User: How can a nanobody grip a largely helical surface where greasy side chains sit among charged ones? The target is a helix-turn-helix DNA binding domain protein from an unclassified Caudoviricetes virus.

Target: MSTAPELSYDEIAALVGVSADTIRTYQKRAVANRRAGAPRPTDLPEPRRRVGQSPLWDGDEISEWIKARENRALAAREASA

Starting nanobody: QVQLVESGGGLVQAGGSLRLSCAASGFTSGFHWNHWYRQAPGKEREWVAAISGILGRTHYADSVKGRFTISRDNAKNTVYLQMNSLKPEDTAVYYCNVLIYDIDDDYYDYWGQGTQVTVSA

The two are predicted to dock like this:
């Protein structure tokens, strides 16, 4: 079980350096992909839980998400070389 | 508008050291990689080093591993290349690059104008 802190939209946004609305867009796309049966490795993971309507994510899962997105950019660079 | 400016190049004797800087402006963070490339006269541009924008993961070409270190200072929006144990073979124009990928997985390259490094025997 992860001992990482739980992260809000604003905290994820701060880690990545984007707006919270951008993180909400990542979430909407991840939810849609899962509902369509087509999840992607680069999709924002499911929140661990909610406090009211405010989702909270596992910090380790967010770290893996960031890594997956960085790895995709690295693969694109290698393909264009 | 994104602008990259390299500095720190110059003439140095073999075995010496230089630190290159790449100052960025107009650049927002988010998912990106910073790179250094180099091009020697009569040769194709070659990749030297990379650092990821969020996690700071580093990668190096075999020819420079153990001698060069890429790093970043987020407060200054500046990427560095510390070059130690320089060899005449390191003589080249060094270019910084940022590869930005957006939410739609579209990629954008931005390049500096380059800084000359000359290593004398």
């Amino acid at each position: 079980m992860s001992t990482a802190p739980e992260l809000s939209y604003d905290e994820i946004a701060a880690l990545v350096g984007v707006s919270a609305d951008t993180i909400r867009t990542y979430q909407k796309r991840a939810v849609a992909n899962r509902r369509a049966g087509a999840p992607r490795p680069t999709d924002l993971p499911e929140p661990r839980r909610r406090v009211g309507q405010s989702p909270l994510w596992d910090g380790d899962e967010i770290s893996e998400w960031i890594k997956a997105r960085e790895n995709r950019a690295l693969a694109a660079r290698e393909a264009s070389a | 508008q994104v602008q990259l400016v390299e500095s720190g190049g110059g003439l140095v004797q073999a075995g010496g050291s230089l630190r290159l800087s790449c100052a960025a402006s107009g650049f927002t963070s988010g998912f990106h990689w910073n790179h250094w490339y180099r091009q020697a006269p009569g040769k194709e541009r070659e990749w030297v080093a990379a650092i990821s924008g969020i996690l700071g993961r580093t990668h190096y070409a075999d020819s420079v591993k153990g001698r060069f270190t890429i790093s970043r200072d987020n407060a200054k929006n500046t990427v560095y290349l510390q070059m130690n144990s320089l060899k005449p073979e390191d003589t080249a124009v060094y270019y910084c690059n940022v590869l930005i990928y957006d939410i739609d997985d579209d990629y954008y390259d931005y390049w500096g104008q380059g800084t000359q490094v000359t290593v004398s025997a």

Model: It has to cover the greasy parts while giving nearby charges polar partners. Every structure and binding effect here is a computational prediction, not a measurement. Numbering is sequential along each chain, without an antibody scheme.

In the starting design, binder F31 in CDR1 nestles among target V16, Y26, W65, I66 and R69. CDR2 gathers around target E70, and CDR3 reaches target R29 and R69. This design is the baseline until a variant beats it. All edits are to the binder.

User: What's the likely effect of H to K at position 32 with N to D at 34?

Model: Likely a large loss in binding. Neither original CDR1 residue steadily touches the target, and the variant has no reliable pose, so contacts don't explain it. The new charges may disturb the loop.

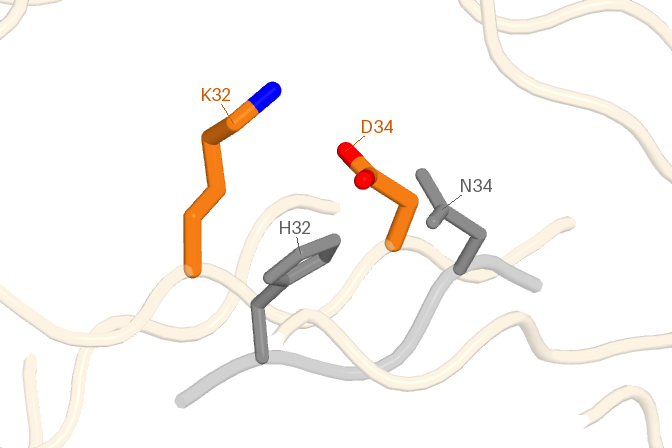
H to K at 32 and N to D at 34, with no target residue close enough to draw; close-ups show old side chains gray, new ones orange and target residues blue. Dashes in these pictures mark polar contacts in a single prediction; the text follows the consensus of the predictions, so the two can differ.

User: Estimate whether S to G at position 29, I to V at 54 and I to L at 103 improve, impair or maintain binding.

Model: They likely maintain it, so the baseline stays. Binder G29 gives up serine's hydrogen bond to the target G17 backbone. In CDR2, V54 still meets target V16 and I66. In CDR3, L103 keeps target T25 and Y26 but loses a backbone hydrogen bond to R29. Much of the greasy contact survives.

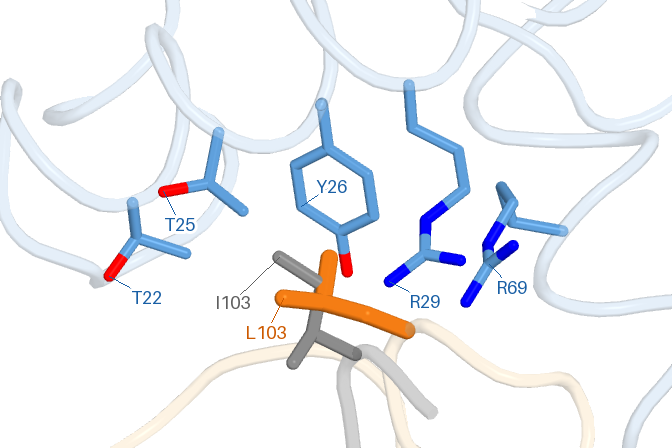
I to L at 103, with target T25, Y26 and R29.

User: Does F to Q at position 31 with D to W at 105 weaken or strengthen the association?

Model: It is predicted to weaken it greatly, leaving no trustworthy pose. Glutamine puts a polar amide where the binder's ring filled a hydrophobic patch, and tryptophan cannot keep CDR3's salt bridge to target R69. Either could contribute.

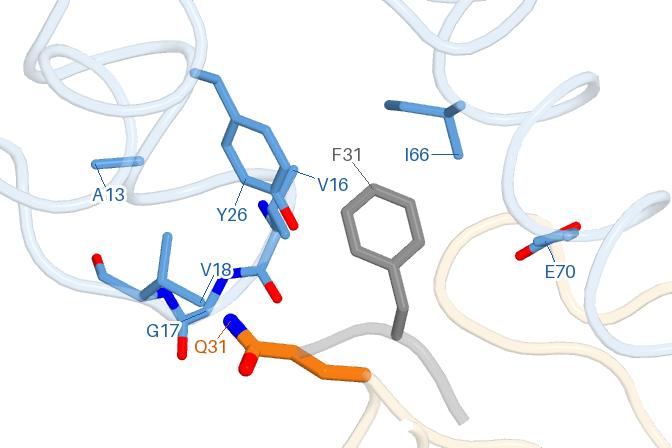
F to Q at 31, overlaid on the baseline pose, with target V16, Y26 and I66.

User: What should I expect from W to Y at position 33 and S to N at 52?

Model: Likely a large loss in binding, with no settled pose. Binder W33 lies along target E70, A73 and L74 and hydrogen-bonds to the E70 backbone, while binder S52 also bonds to E70. A smaller ring and a longer polar group may both fit poorly there.

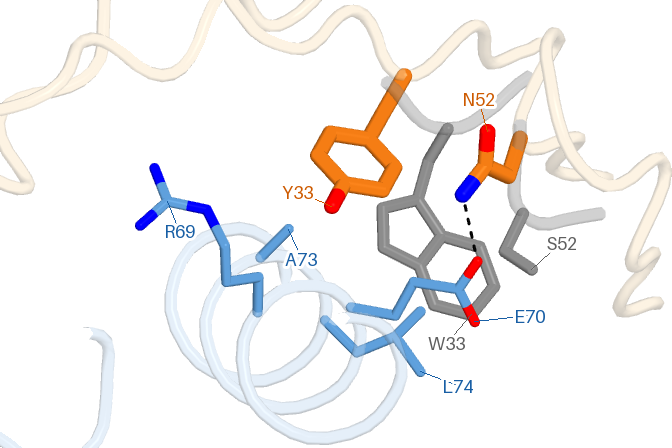
W to Y at 33 and S to N at 52, with target E70, A73 and L74.

User: Estimate how H to Q at position 35 affects binding.

Model: It likely maintains binding. The binder's histidine rests against target R77, and glutamine hydrogen-bonds to it instead. The trade looks even, and histidine stays.

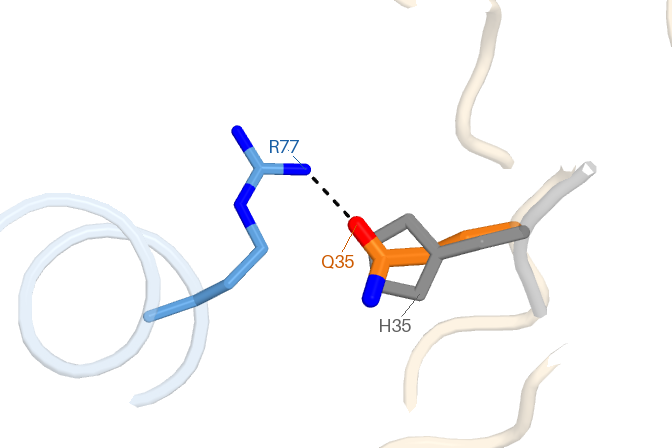
H to Q at 35, with target R77.

User: Do Y to M at position 101, D to N at 105 and Y to V at 107 weaken or strengthen the association?

Model: They are predicted to weaken it. The new CDR3 residues at 101 and 107 retain their target partners, but binder N105 offers target R69 a hydrogen bond in place of a salt bridge. Elsewhere, binder G30 and W33 lose hydrogen bonds to the target's backbone, suggesting a broader shift.

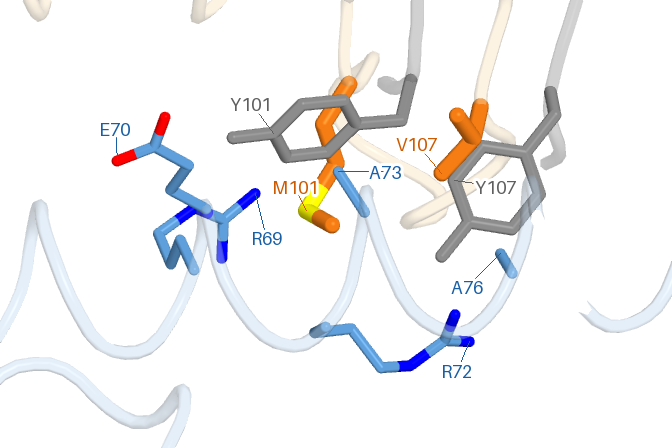
Y to M at 101 and Y to V at 107, with target R69, A73 and A76.

User: What's the likely effect of L to D at position 55?

Model: Likely a large loss in binding, and no dependable pose emerges. This CDR2 leucine covers target I66, K67 and E70. Aspartate probably fails to replace that greasy surface and brings negative charge too close to E70.

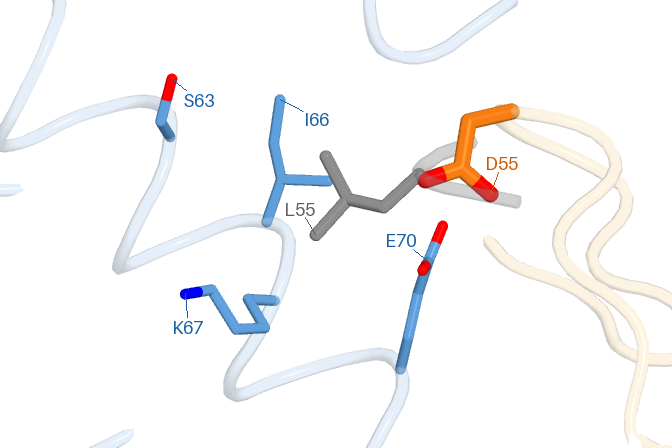
L to D at 55, with target I66, K67 and E70.

User: Would L to F at position 55 with Y to I at 107 improve, impair or maintain binding?

Model: The pair likely impairs it. Binder F55 sits against target L15, away from leucine's partners, and binder I107 keeps target A73 but loses A76. Binder F31 also parts from target Y26. The pose seems to shift, and neither edit can be blamed alone.

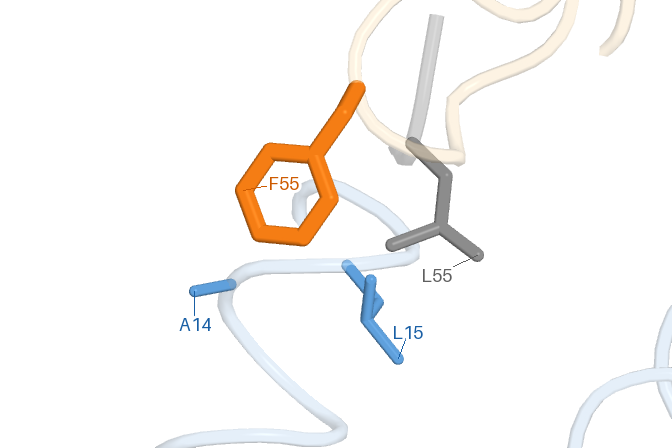
L to F at 55, with the old binder overlaid on the new pose, beside target A14 and L15.

User: Does G to H at position 53 weaken or strengthen the association?

Model: It is predicted to do neither. Both residues only graze target E70, although binder G30 loses its backbone bond to target V16. This CDR2 position apparently has room, but histidine finds no partner. Glycine stays.

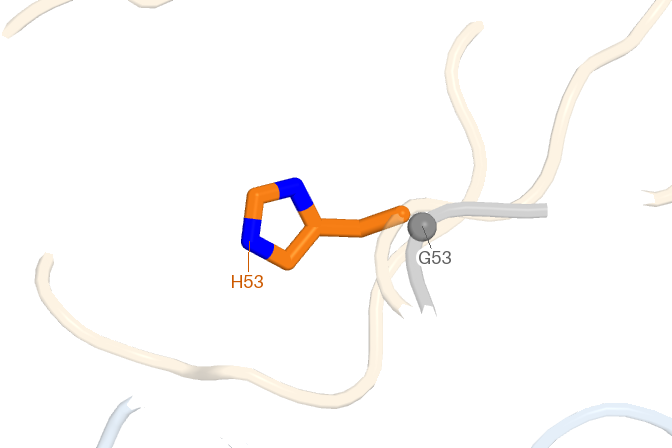
G to H at 53, with no target residue close enough to draw.

User: What's the likely effect of S to G at position 29 with L to F at 55?

Model: Likely a gain in binding, making this the baseline. This time binder F55 lies over target S63, I66 and K67, keeping its backbone bond to E70. Binder G29 barely reaches the target, but its neighbour G30 gains a backbone bond to target G17. Binder D105 loses its salt bridge to target R69. Both edits have appeared without a gain, so their value seems to depend on context.

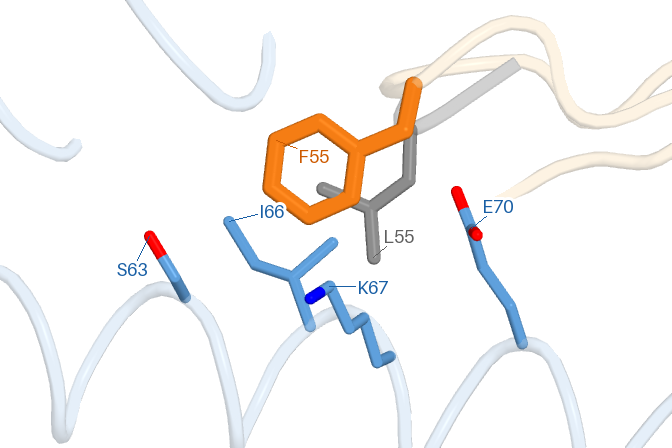
L to F at 55, with target S63, I66, K67 and E70.

User: Estimate the effect of G to R at position 53, F to D at 55 and D to E at 109.

Model: They likely impair binding severely, with no credible pose. Aspartate at binder position 55 is the main suspect, given its effect alone. That hides any effect of adding arginine, or of lengthening the CDR3 acid that pairs with target R77.

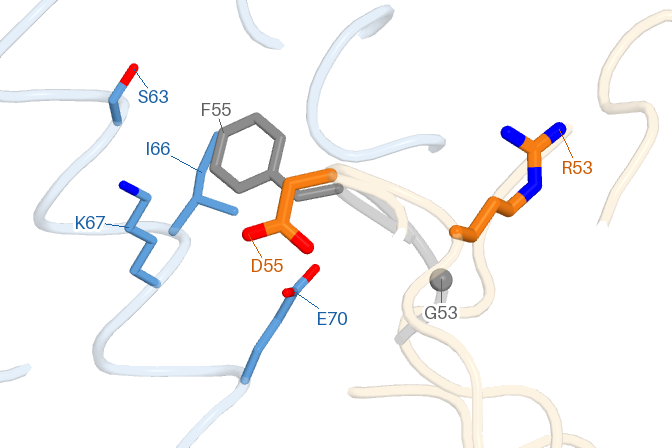
F to D at 55 and G to R at 53, with target I66, K67 and E70.

User: Do I to V at position 54 and I to L at 103 weaken or strengthen this baseline's association?

Model: They are predicted to weaken it. Binder V54 keeps target V16 and I66, and binder L103 keeps target Y26. However, binder G30 and D102 lose backbone bonds to target G17 and R69, respectively. Other bonds appear, so contacts don't clearly explain why a pair tolerated earlier costs something here.

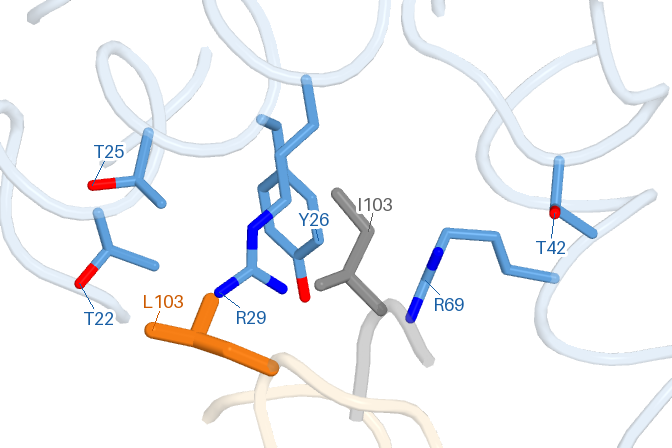
I to L at 103, with target Y26 and R29.

User: What's the likely effect of H to S at position 32, G to R at 53 and L to F at 99?

Model: Likely a gain in binding, and all three enter the baseline. Binder R53 hydrogen-bonds to the target V16 backbone, which glycine did not reach. In CDR3, F99 extends leucine's contact with target R77 to A76, and framework Y37 joins it against R77. Binder S32, like histidine, makes no lasting contact. Longer reach plausibly helps, but no edit is isolated.

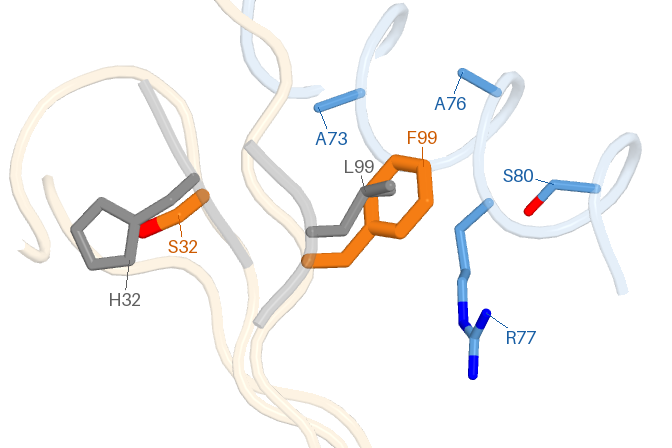
L to F at 99 and H to S at 32, with target A76 and R77.

User: Estimate whether S to R at position 52 with D to N at 102 improves, impairs or maintains binding.

Model: It likely impairs binding sharply, leaving the pose uncertain. Arginine might seem a natural partner for target E70, but may be too bulky where binder S52 fits closely. Binder D102 bonds to target R69 through its backbone, though losing its charge could matter too.

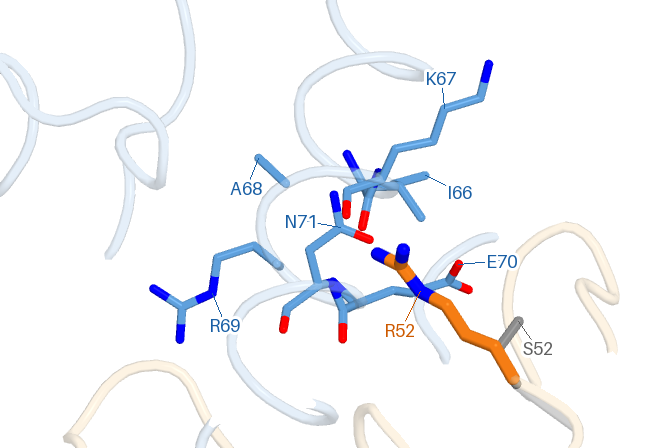
S to R at 52, overlaid on the baseline pose, with target R69, E70 and N71.

User: Do F to L at position 31, I to F at 54 and F to L at 55 weaken or strengthen the association?

Model: They are predicted to weaken it greatly. Binder L31 retains only target R69, losing the hydrophobic patch. Binder F54 loses target I66 and its backbone bond to E70, while binder L55 gives up target S63. All the new residues are greasy, so shape appears to matter as well.

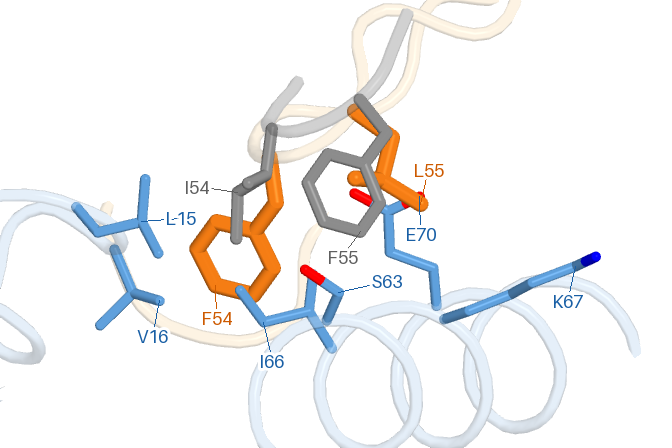
F to L at 55 and I to F at 54, with target V16, I66 and E70.

User: What's the likely effect of G to P at position 30?

Model: Likely a gain in binding, so proline is carried forward. It only brushes target V16, V18 and Y26, and glycine's backbone bond to V16 is gone. Proline restricts the backbone, so it may hold CDR1 in a suitable shape beside binder F31. Farther away, binder N97 bonds to target R77, and binder D105 regains its salt bridge to target R69.

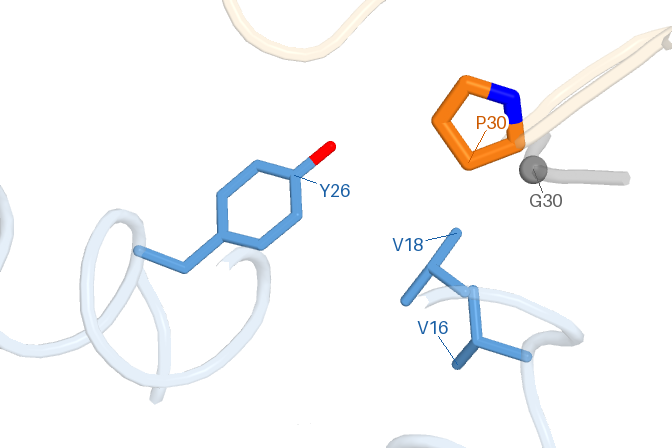
G to P at 30, with target V16, V18 and Y26.

User: Estimate the effect of I to L at position 103, D to S at 104 and Y to W at 107.

Model: They likely impair binding. Binder L103 loses target T22, and S104 cannot keep aspartate's salt bridge to target R29. Binder W107 still meets target A76 but lacks tyrosine's hydrogen bond to R72. Any of these losses could contribute.

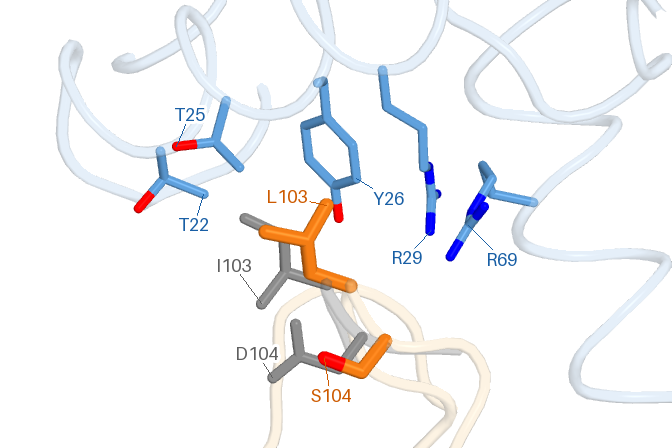
I to L at 103 and D to S at 104, with target T22, Y26 and R29.

User: Does D to W at position 105 with Y to R at 107 weaken or strengthen the association?

Model: It is predicted to weaken it. Binder W105 loses the salt bridge to target R69 and finds no stable partner. Binder R107 drops the bond to target R72 and only skims A76 and S80. Removing an acid and adding a base probably suits this arginine-rich helix poorly.

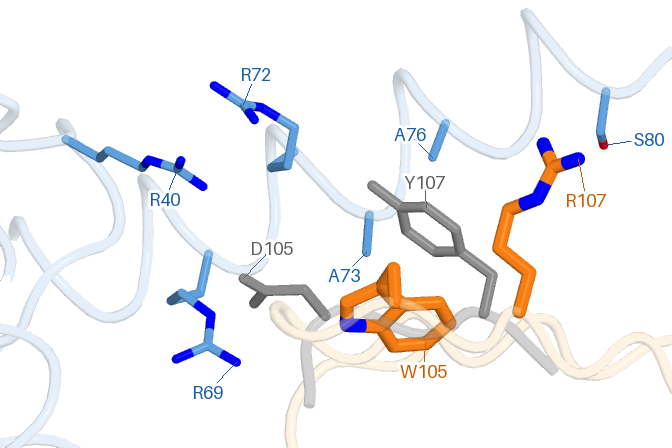
Y to R at 107 and D to W at 105, with target R69, R72 and A76.

User: Which design is best overall?

Model: The baseline carrying G29, P30, S32, R53, F55 and F99. It has a confidently modelled interface and is predicted to bind far better than the start.

Final nanobody: QVQLVESGGGLVQAGGSLRLSCAASGFTGPFSWNHWYRQAPGKEREWVAAISRIFGRTHYADSVKGRFTISRDNAKNTVYLQMNSLKPEDTAVYYCNVFIYDIDDDYYDYWGQGTQVTVSA

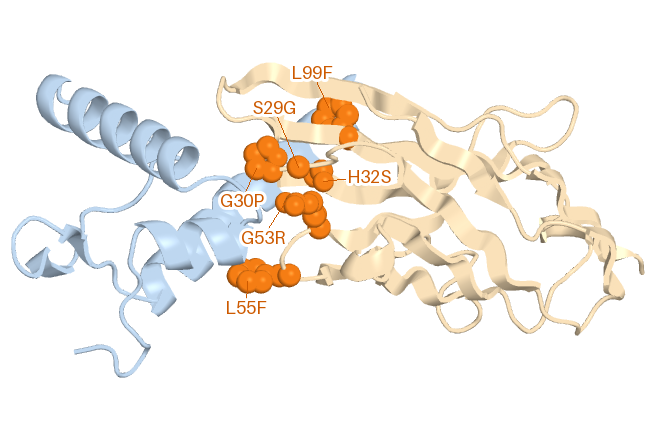
The final complex, target pale blue and binder pale orange, with side chains that differ from the start as orange spheres.

User: What does this target want from a binder?

Model: The predictions favor a well-shaped hydrophobic centre: binder F31 against target V16, Y26, W65 and I66, with I54 and F55 alongside and proline at 30. Around target E70, they favor the binder's large W33, small S52 and positive R57, while binder R53 reaches the target V16 backbone.

In CDR3, they favor aromatic F99, Y101 and Y107 along the target helix from R69 to R77, and branched I103 against target Y26. Binder acids D104, D105 and D109 pair with target R29, R69 and R77, respectively. Most of these preferences are inferred from contacts and combined edits.

The clearest thing to avoid is aspartate at binder position 55. The predictions also discourage variants that shrink the rings at 31 or 33, enlarge 52, replace Y107 or remove CDR3 acids facing the target's arginines.